# Fitting a helical minibinder to a DNA alkylation repair enzyme

This site poses the problem of covering a largely nonpolar surface whose relief is uneven. Small alanines and valines lie among bulky aromatic rings, with charged side chains scattered between them, so a binder must match both shape and polarity. The target is a DNA alkylation repair enzyme from Methanocella sp. CWC-04, possibly a single domain of it, and the binder has 70 residues and meets it with two helices.

Target sequence: MAFIRDKELGTYGRSLQRSIIEVFPDGIMPYTDMSSWRYDASKWKRRAVPVAMIKLLKTVEDPVQLLDFIRPMMMDKERVVHQGLGWFLRETWKKYPVQVESFLLVWKDSSPRLIFQYATEKMTPENKARLKKAGKKN

Starting binder: SEKELTKEFQELLFQYFMVRAKLEVLMAKDNPSKKEEKAIKRLKKELKSVFEKNMAQLKLIKEEQKRAAQ

Here is the predicted structure of the unmutated complex.
Amino acid sequence: MAFIRDKELGTYGRSLQRSIIEVFPDGIMPYTDMSSWRYDASKWKRRAVPVAMIKLLKTVEDPVQLLDFIRPMMMDKERVVHQGLGWFLRETWKKYPVQVESFLLVWKDSSPRLIFQYATEKMTPENKARLKKAGKKN
Amino acid sequence: SEKELTKEFQELLFQYFMVRAKLEVLMAKDNPSKKEEKAIKRLKKELKSVFEKNMAQLKLIKEEQKRAAQ
Repeated sequence: MAFIRDKELGTYGRSLQRSIIEVFPDGIMPYTDMSSWRYDASKWKRRAVPVAMIKLLKTVEDPVQLLDFIRPMMMDKERVVHQGLGWFLRETWKKYPVQVESFLLVWKDSSPRLIFQYATEKMTPENKARLKKAGKKN
Repeated sequence: SEKELTKEFQELLFQYFMVRAKLEVLMAKDNPSKKEEKAIKRLKKELKSVFEKNMAQLKLIKEEQKRAAQ
């Protein structure tokens, strides 16, 4: 990953996350008031929403609010947005596995599969099987 | 007010991640074109600028929190 190997670029995210925690130690993300980017015409702005939430995951205490925030995006049409959503869901699953698995079960038959490919990457094969789209048998 | 500064910060934060997303995709290419290499250089500068704006805005919010607590 060329971006991650650049040491200067890698420091921006860590510095930003640390400063956000210092300013907002109780959580309650500034993102709750920025709902419009979830619907923005730019796929890059839409992708930025779940990716930013990864960086702020430890600054919030309630996974339900995070999942509710991204819920409107689960039918997005762009691959780069699917990747961001899946990445966020995978990282959130590591902290809140029951809540994320319940969320994914609701969407498994309707949402684009790329989201699930990313979101379930670290799950056991048995757990991945529970989240396969119904009727996808070969 | 802190609420207004926080709203402005939210915009800057998403701008940071939007620029970062574009840069990440371009930097993941194995064989970027000359045009893409120029875009990478420009986006790195833009990312640094937006990062600095984010950090400055967070400082303003902290200063406002301190002032409001007096």

Nothing here has been assayed: all structures and effects on binding are model predictions. Each candidate is made from the incumbent, the best design so far, and compared with it. Edits always refer to binder residues.

## L13E + K48H

Computed binding goes down with L13E + K48H. On the first helix, L13 rests against the target's L16 and I20; glutamate gives these up for a salt bridge to target K55. On the second, H48 keeps its contact with target Y12 and adds a hydrogen bond. The new polar bonds apparently fail to repay the lost nonpolar contact, including some at binder Q10 and F14.

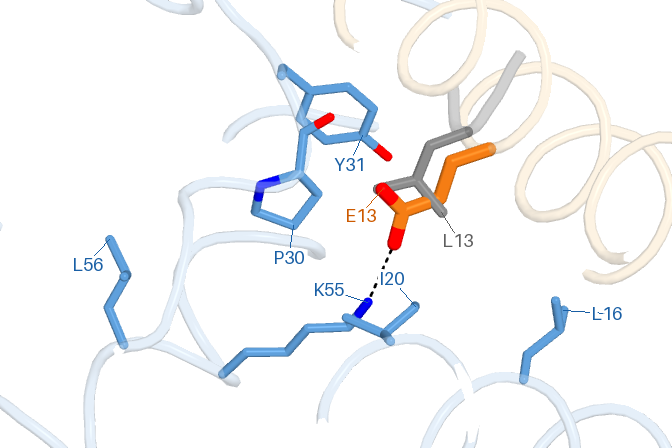
L13E near target L16, I20 and K55, with the old side chain gray, the new one orange and target residues blue. Only one of the repeated predictions is pictured each time, with dashes for its possible hydrogen bonds; the discussion ignores those that don't recur across predictions.

## A21F + L58F

The candidate A21F + L58F scores far below the incumbent, and no reliable placement emerges. Binder A21 sits against target W44 and R47, while L58, on the second helix, meets target S19, I20 and V23. Either new ring could be too bulky for its site.

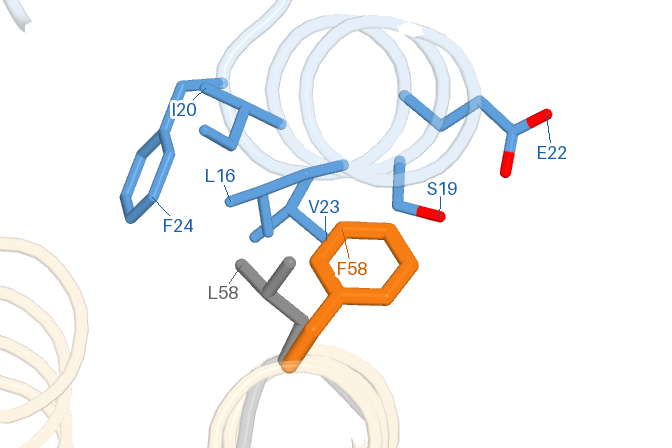
L58F by target S19, I20 and V23, with the variant laid onto the incumbent's pose.

## Y16G + L47K

For Y16G + L47K the predicted effect is strongly negative, and the binding geometry becomes uncertain. Glycine removes a ring that touches target Y12 and L16, and may loosen the first helix. Lysine brings charge to a second-helix position that faces the target's aromatic F3 and Y12.

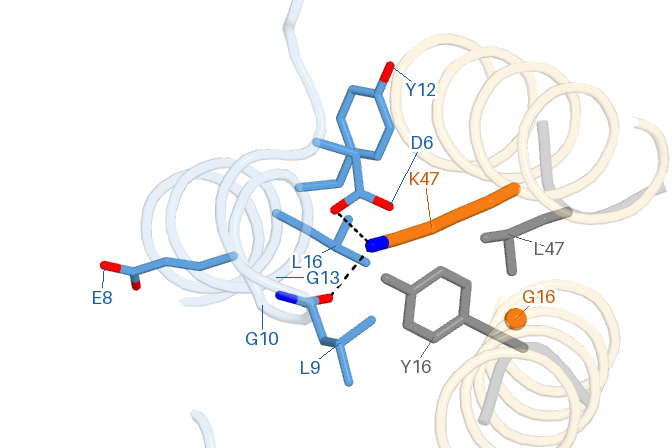
L47K and Y16G with target residues including L9, Y12 and L16.

## F17D + K22F

Predicted affinity is much lower with F17D + K22F, which cannot be placed with confidence. Binder F17 covers target A48, V51, A52 and K55, and K22 lies along target W44. Burying aspartate on that mostly nonpolar patch is a likely cost, although the new ring at 22 may contribute.

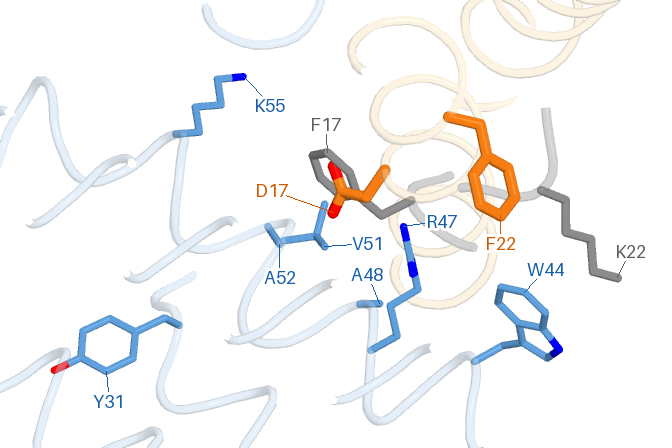
F17D and K22F with target W44, A48, V51, A52 and K55.

## Q10V + L58H

Q10V + L58H is predicted to bind far more weakly, with no dependable docked structure. Valine cannot make the hydrogen bond from binder Q10 to the backbone of target P30, and histidine puts a polar ring against target I20 and V23. This pair alone cannot show which matters more.

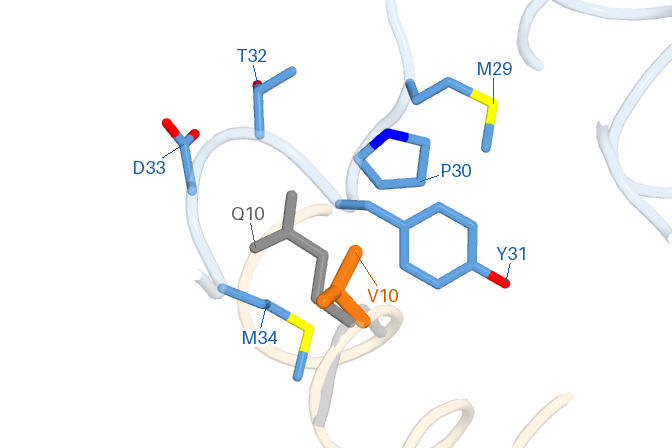
Q10V near target P30 and M34, with the variant laid onto the incumbent's pose.

## R20V + I61W

With R20V + I61W, computed binding goes down sharply and the pose is unresolved. Binder R20 touches target F3 but lies near the like charge of target K55. Any relief from removing that charge seems outweighed, perhaps by valine's short reach or by tryptophan crowding target V23 and F24, where I61 sits.

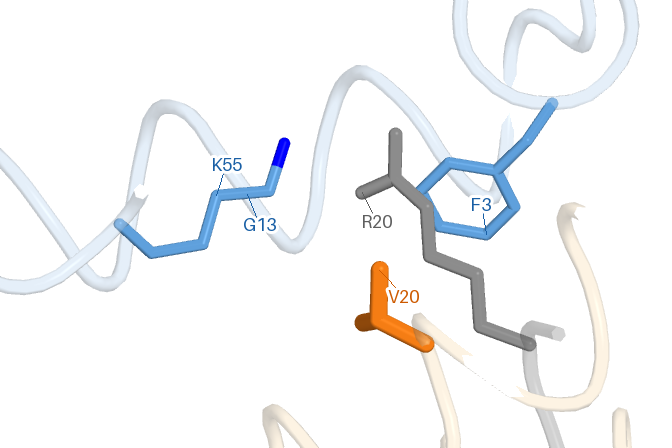
R20V with target F3, G13 and K55.

## F14R + K22A

F14R + K22A scores below the incumbent. Binder F14 spans target M34, W37, V49 and A52, and K22 touches target W44; neither replacement holds a stable contact. The binder shifts, and its F17 moves from target A52 and K55 toward W37. Arginine is probably a poor match for this hydrophobic cluster.

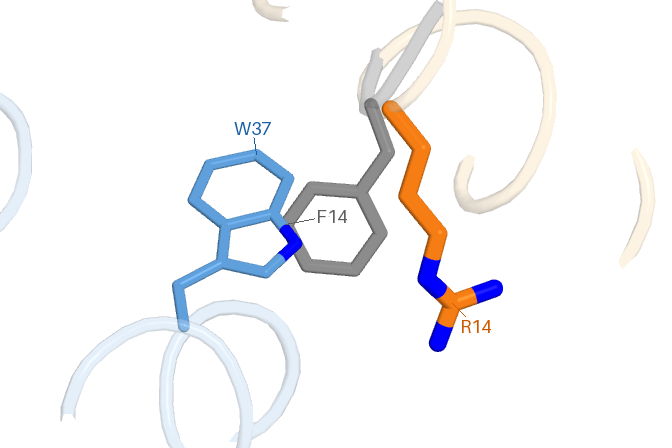
F14R near target W37, with the old binder laid onto the new pose.

## Q10R + Y16N

The predicted effect of Q10R + Y16N is large and negative, leaving no trustworthy model of the complex. Arginine adds length and charge beside target P30 and M34, while asparagine offers target Y12 and L16 much less surface than tyrosine does. Both are plausible costs.

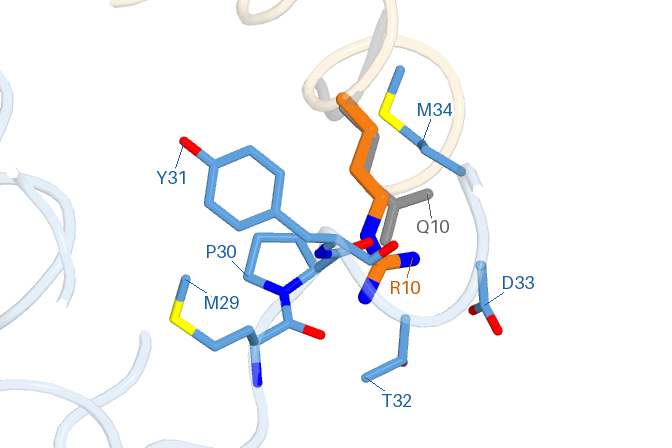
Q10R near target P30 and M34, with the variant laid onto the incumbent's pose.

## Q10K + Y16M

Predicted affinity is lower for Q10K + Y16M. Binder K10 loses the backbone hydrogen bond and moves to target I28 and D33. M16 still reaches target Y12 and L16, suggesting that a long nonpolar chain can partly stand in for tyrosine. Binder L13, F14 and F17 each lose some contact, which may explain the decline.

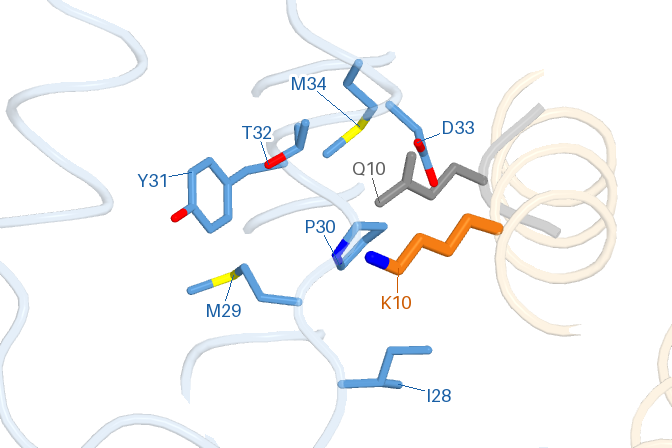
Q10K with target I28, P30, D33 and M34.

## L13R + F14H

L13R + F14H is predicted to bind more weakly. Binder R13 leaves target L16 and I20 for Y31. H14 keeps target W37 and gains K45, but loses M34, V49 and A52. Again, polar replacements in this part of the first helix give up hydrophobic contact, the probable source of the loss.

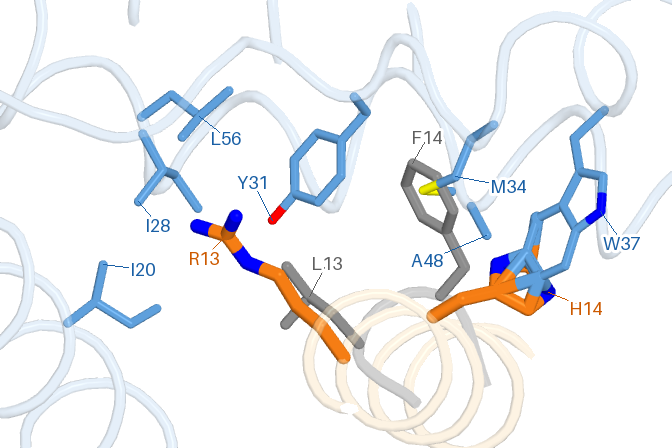
F14H and L13R with target I20, Y31, M34 and W37.

## Q10V + A21G

Computed binding goes up greatly with Q10V + A21G, which becomes the incumbent. Binder V10 touches target M34 without the old hydrogen bond, and G21 only grazes target W44 and R47. Binder R20 leaves target F3 and the repulsion of K55 to hydrogen-bond with the backbone of target L9.

Removing the methyl group at 21 may let the helix settle differently, though neither edit is tested alone. Since Q10V also appears in the much poorer pairing with L58H, suspicion there now falls on the histidine.

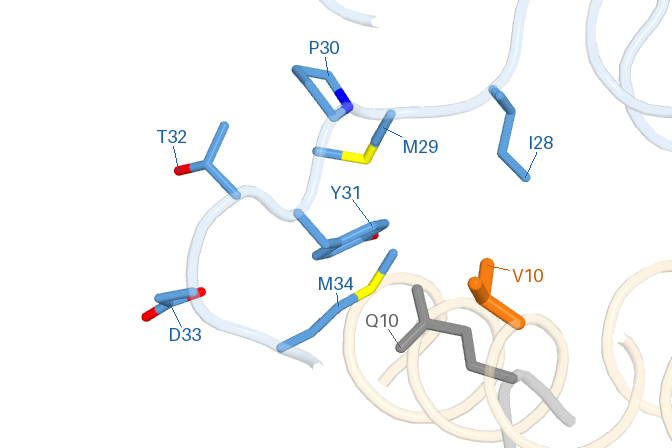
Q10V with target I28, P30, D33 and M34.

## Q15K + E24N

Q15K + E24N scores below the new incumbent. Binder Q15 lies against target W37, which lysine scarcely reaches. E24 only brushes target L9 and R47, whereas asparagine contacts target I4. Losing a negative charge near R47 could matter, but these small contact changes give no clear explanation.

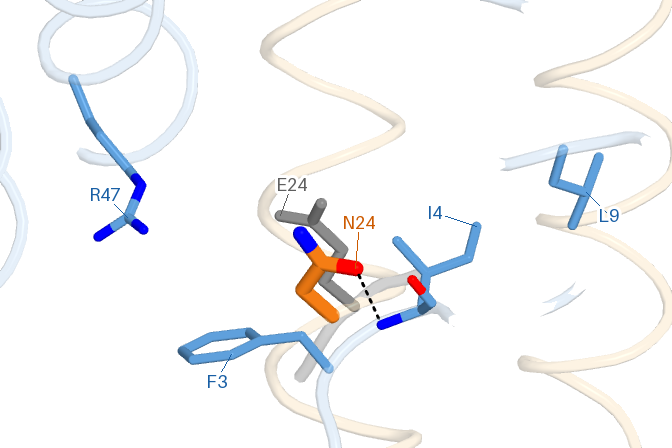
E24N with target F3, I4, L9 and R47.

## V25L + K48A

The predicted effect is negative for V25L + K48A. Leucine at binder position 25 meets target W44 just as valine does, gaining no new partner. Alanine at 48 nearly loses touch with target Y12, which suggests that lysine's long hydrocarbon stem is useful against the ring.

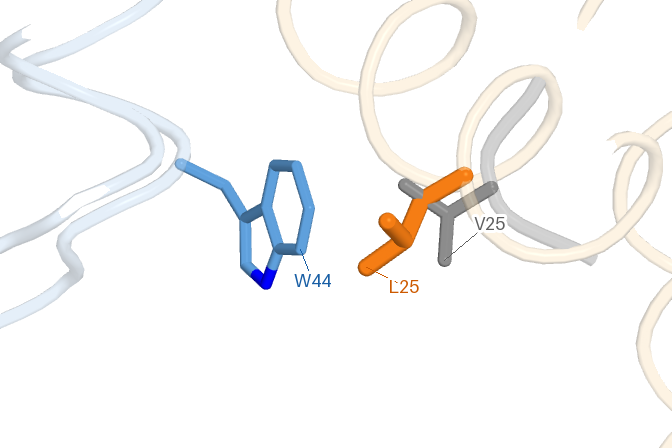
V25L beside target W44.

## F14L + F17L

Predicted affinity is higher with F14L + F17L, and both edits join Q10V and A21G in the incumbent. Binder L14 keeps target W37 and exchanges V49 and A52 for M34 and A48. L17 retains target A48, V51 and A52 but releases K55. Binder R20 and L23 also regain target F3.

Unlike the polar replacements tried here, leucine preserves hydrophobic character, and its smaller size may improve the fit. The gain belongs to the pair.

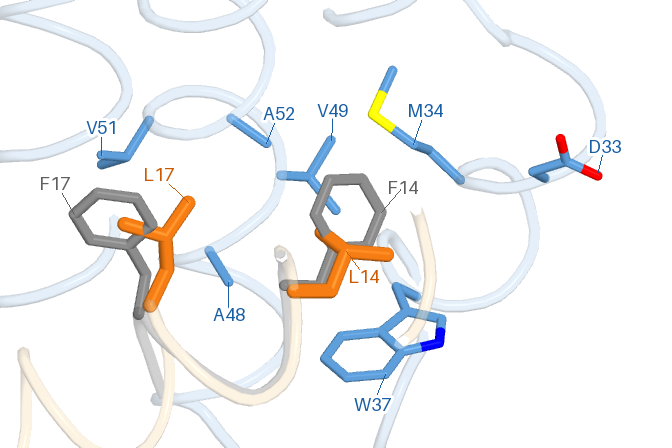
F14L and F17L with target M34, W37, A48, V51 and A52.

## M27L + M55N

M27L + M55N is predicted to bind more weakly than the incumbent. Binder M27 reaches target A2, F3 and L9, while leucine meets only R5. On the second helix, M55 covers target S15, L16 and S19, but asparagine just skims the serines. The reach of methionine appears useful at one or both sites.

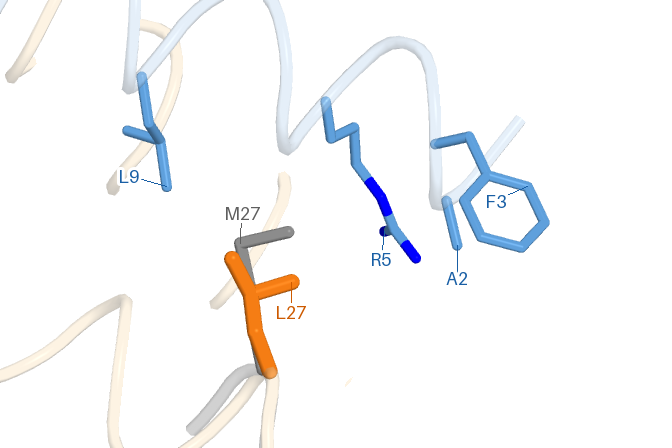
M27L with target A2, F3, R5 and L9.

## K22D + K44P

Computed binding goes down steeply with K22D + K44P, and the binder changes position. D22 no longer holds target W44. P44 loses both the lysine's salt bridge to target D6 and its contact with target L9. Proline may also distort the second helix, since it lacks a backbone amide hydrogen.

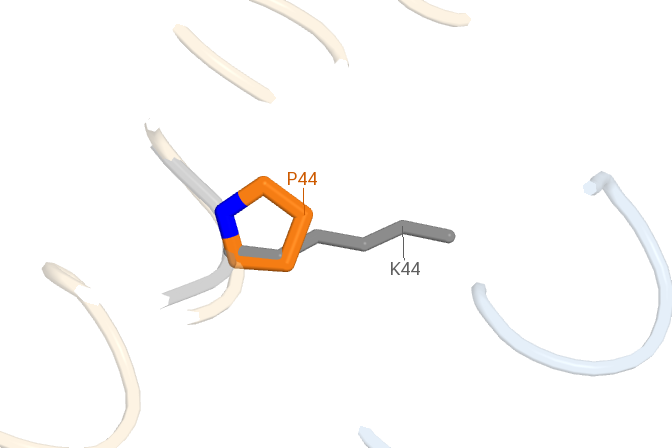
K44P, with the old binder laid onto the new pose and no target residue close enough to draw.

## The resulting design

The best design carries Q10V + F14L + F17L + A21G. It is predicted to bind far more tightly than the start, with a confidently modelled interface.

Final binder: SEKELTKEFVELLLQYLMVRGKLEVLMAKDNPSKKEEKAIKRLKKELKSVFEKNMAQLKLIKEEQKRAAQ

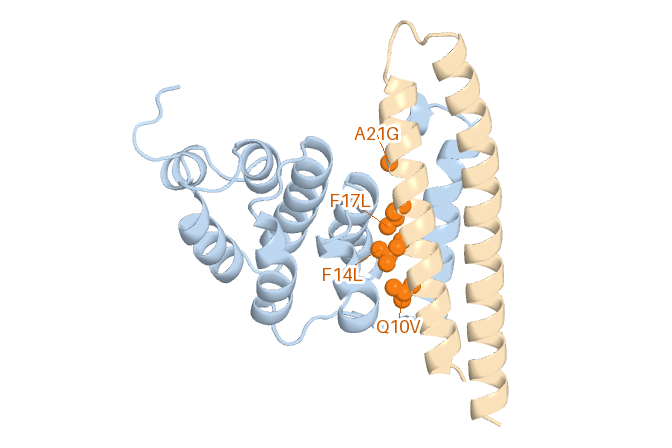
The final complex, with the target pale blue, the binder pale orange and side chains that differ from the start as orange spheres.

## What this target asks of a binder

The predictions favor an aliphatic core on the first helix: valine at 10 by target P30 and D33, and leucines at 13, 14 and 17 against target M34, W37, A48, V51, A52 and L56. Glycine is favored at 21, in company with V10. The best design also keeps binder Y16 on target Y12 and L16, and M27 on target F3 and L9.

On the second helix, binder L47, M55, L58 and I61 supply nonpolar cover from target F3 and Y12 to V23 and F24. Lysines at 22 and 48 lie along target W44 and Y12, and salt bridges join binder E24 to target R47 and binder K44 to target D6.

Because every candidate changes two residues, the cautions are inferences. The predictions disfavor polar or charged groups at 13, 14, 17 and 47, rings at 21, 58 and 61, much shorter side chains at 16, 22, 48 and 55, and proline at 44. Overall, they favor closely fitted nonpolar contact over added bulk or extra polar bonds.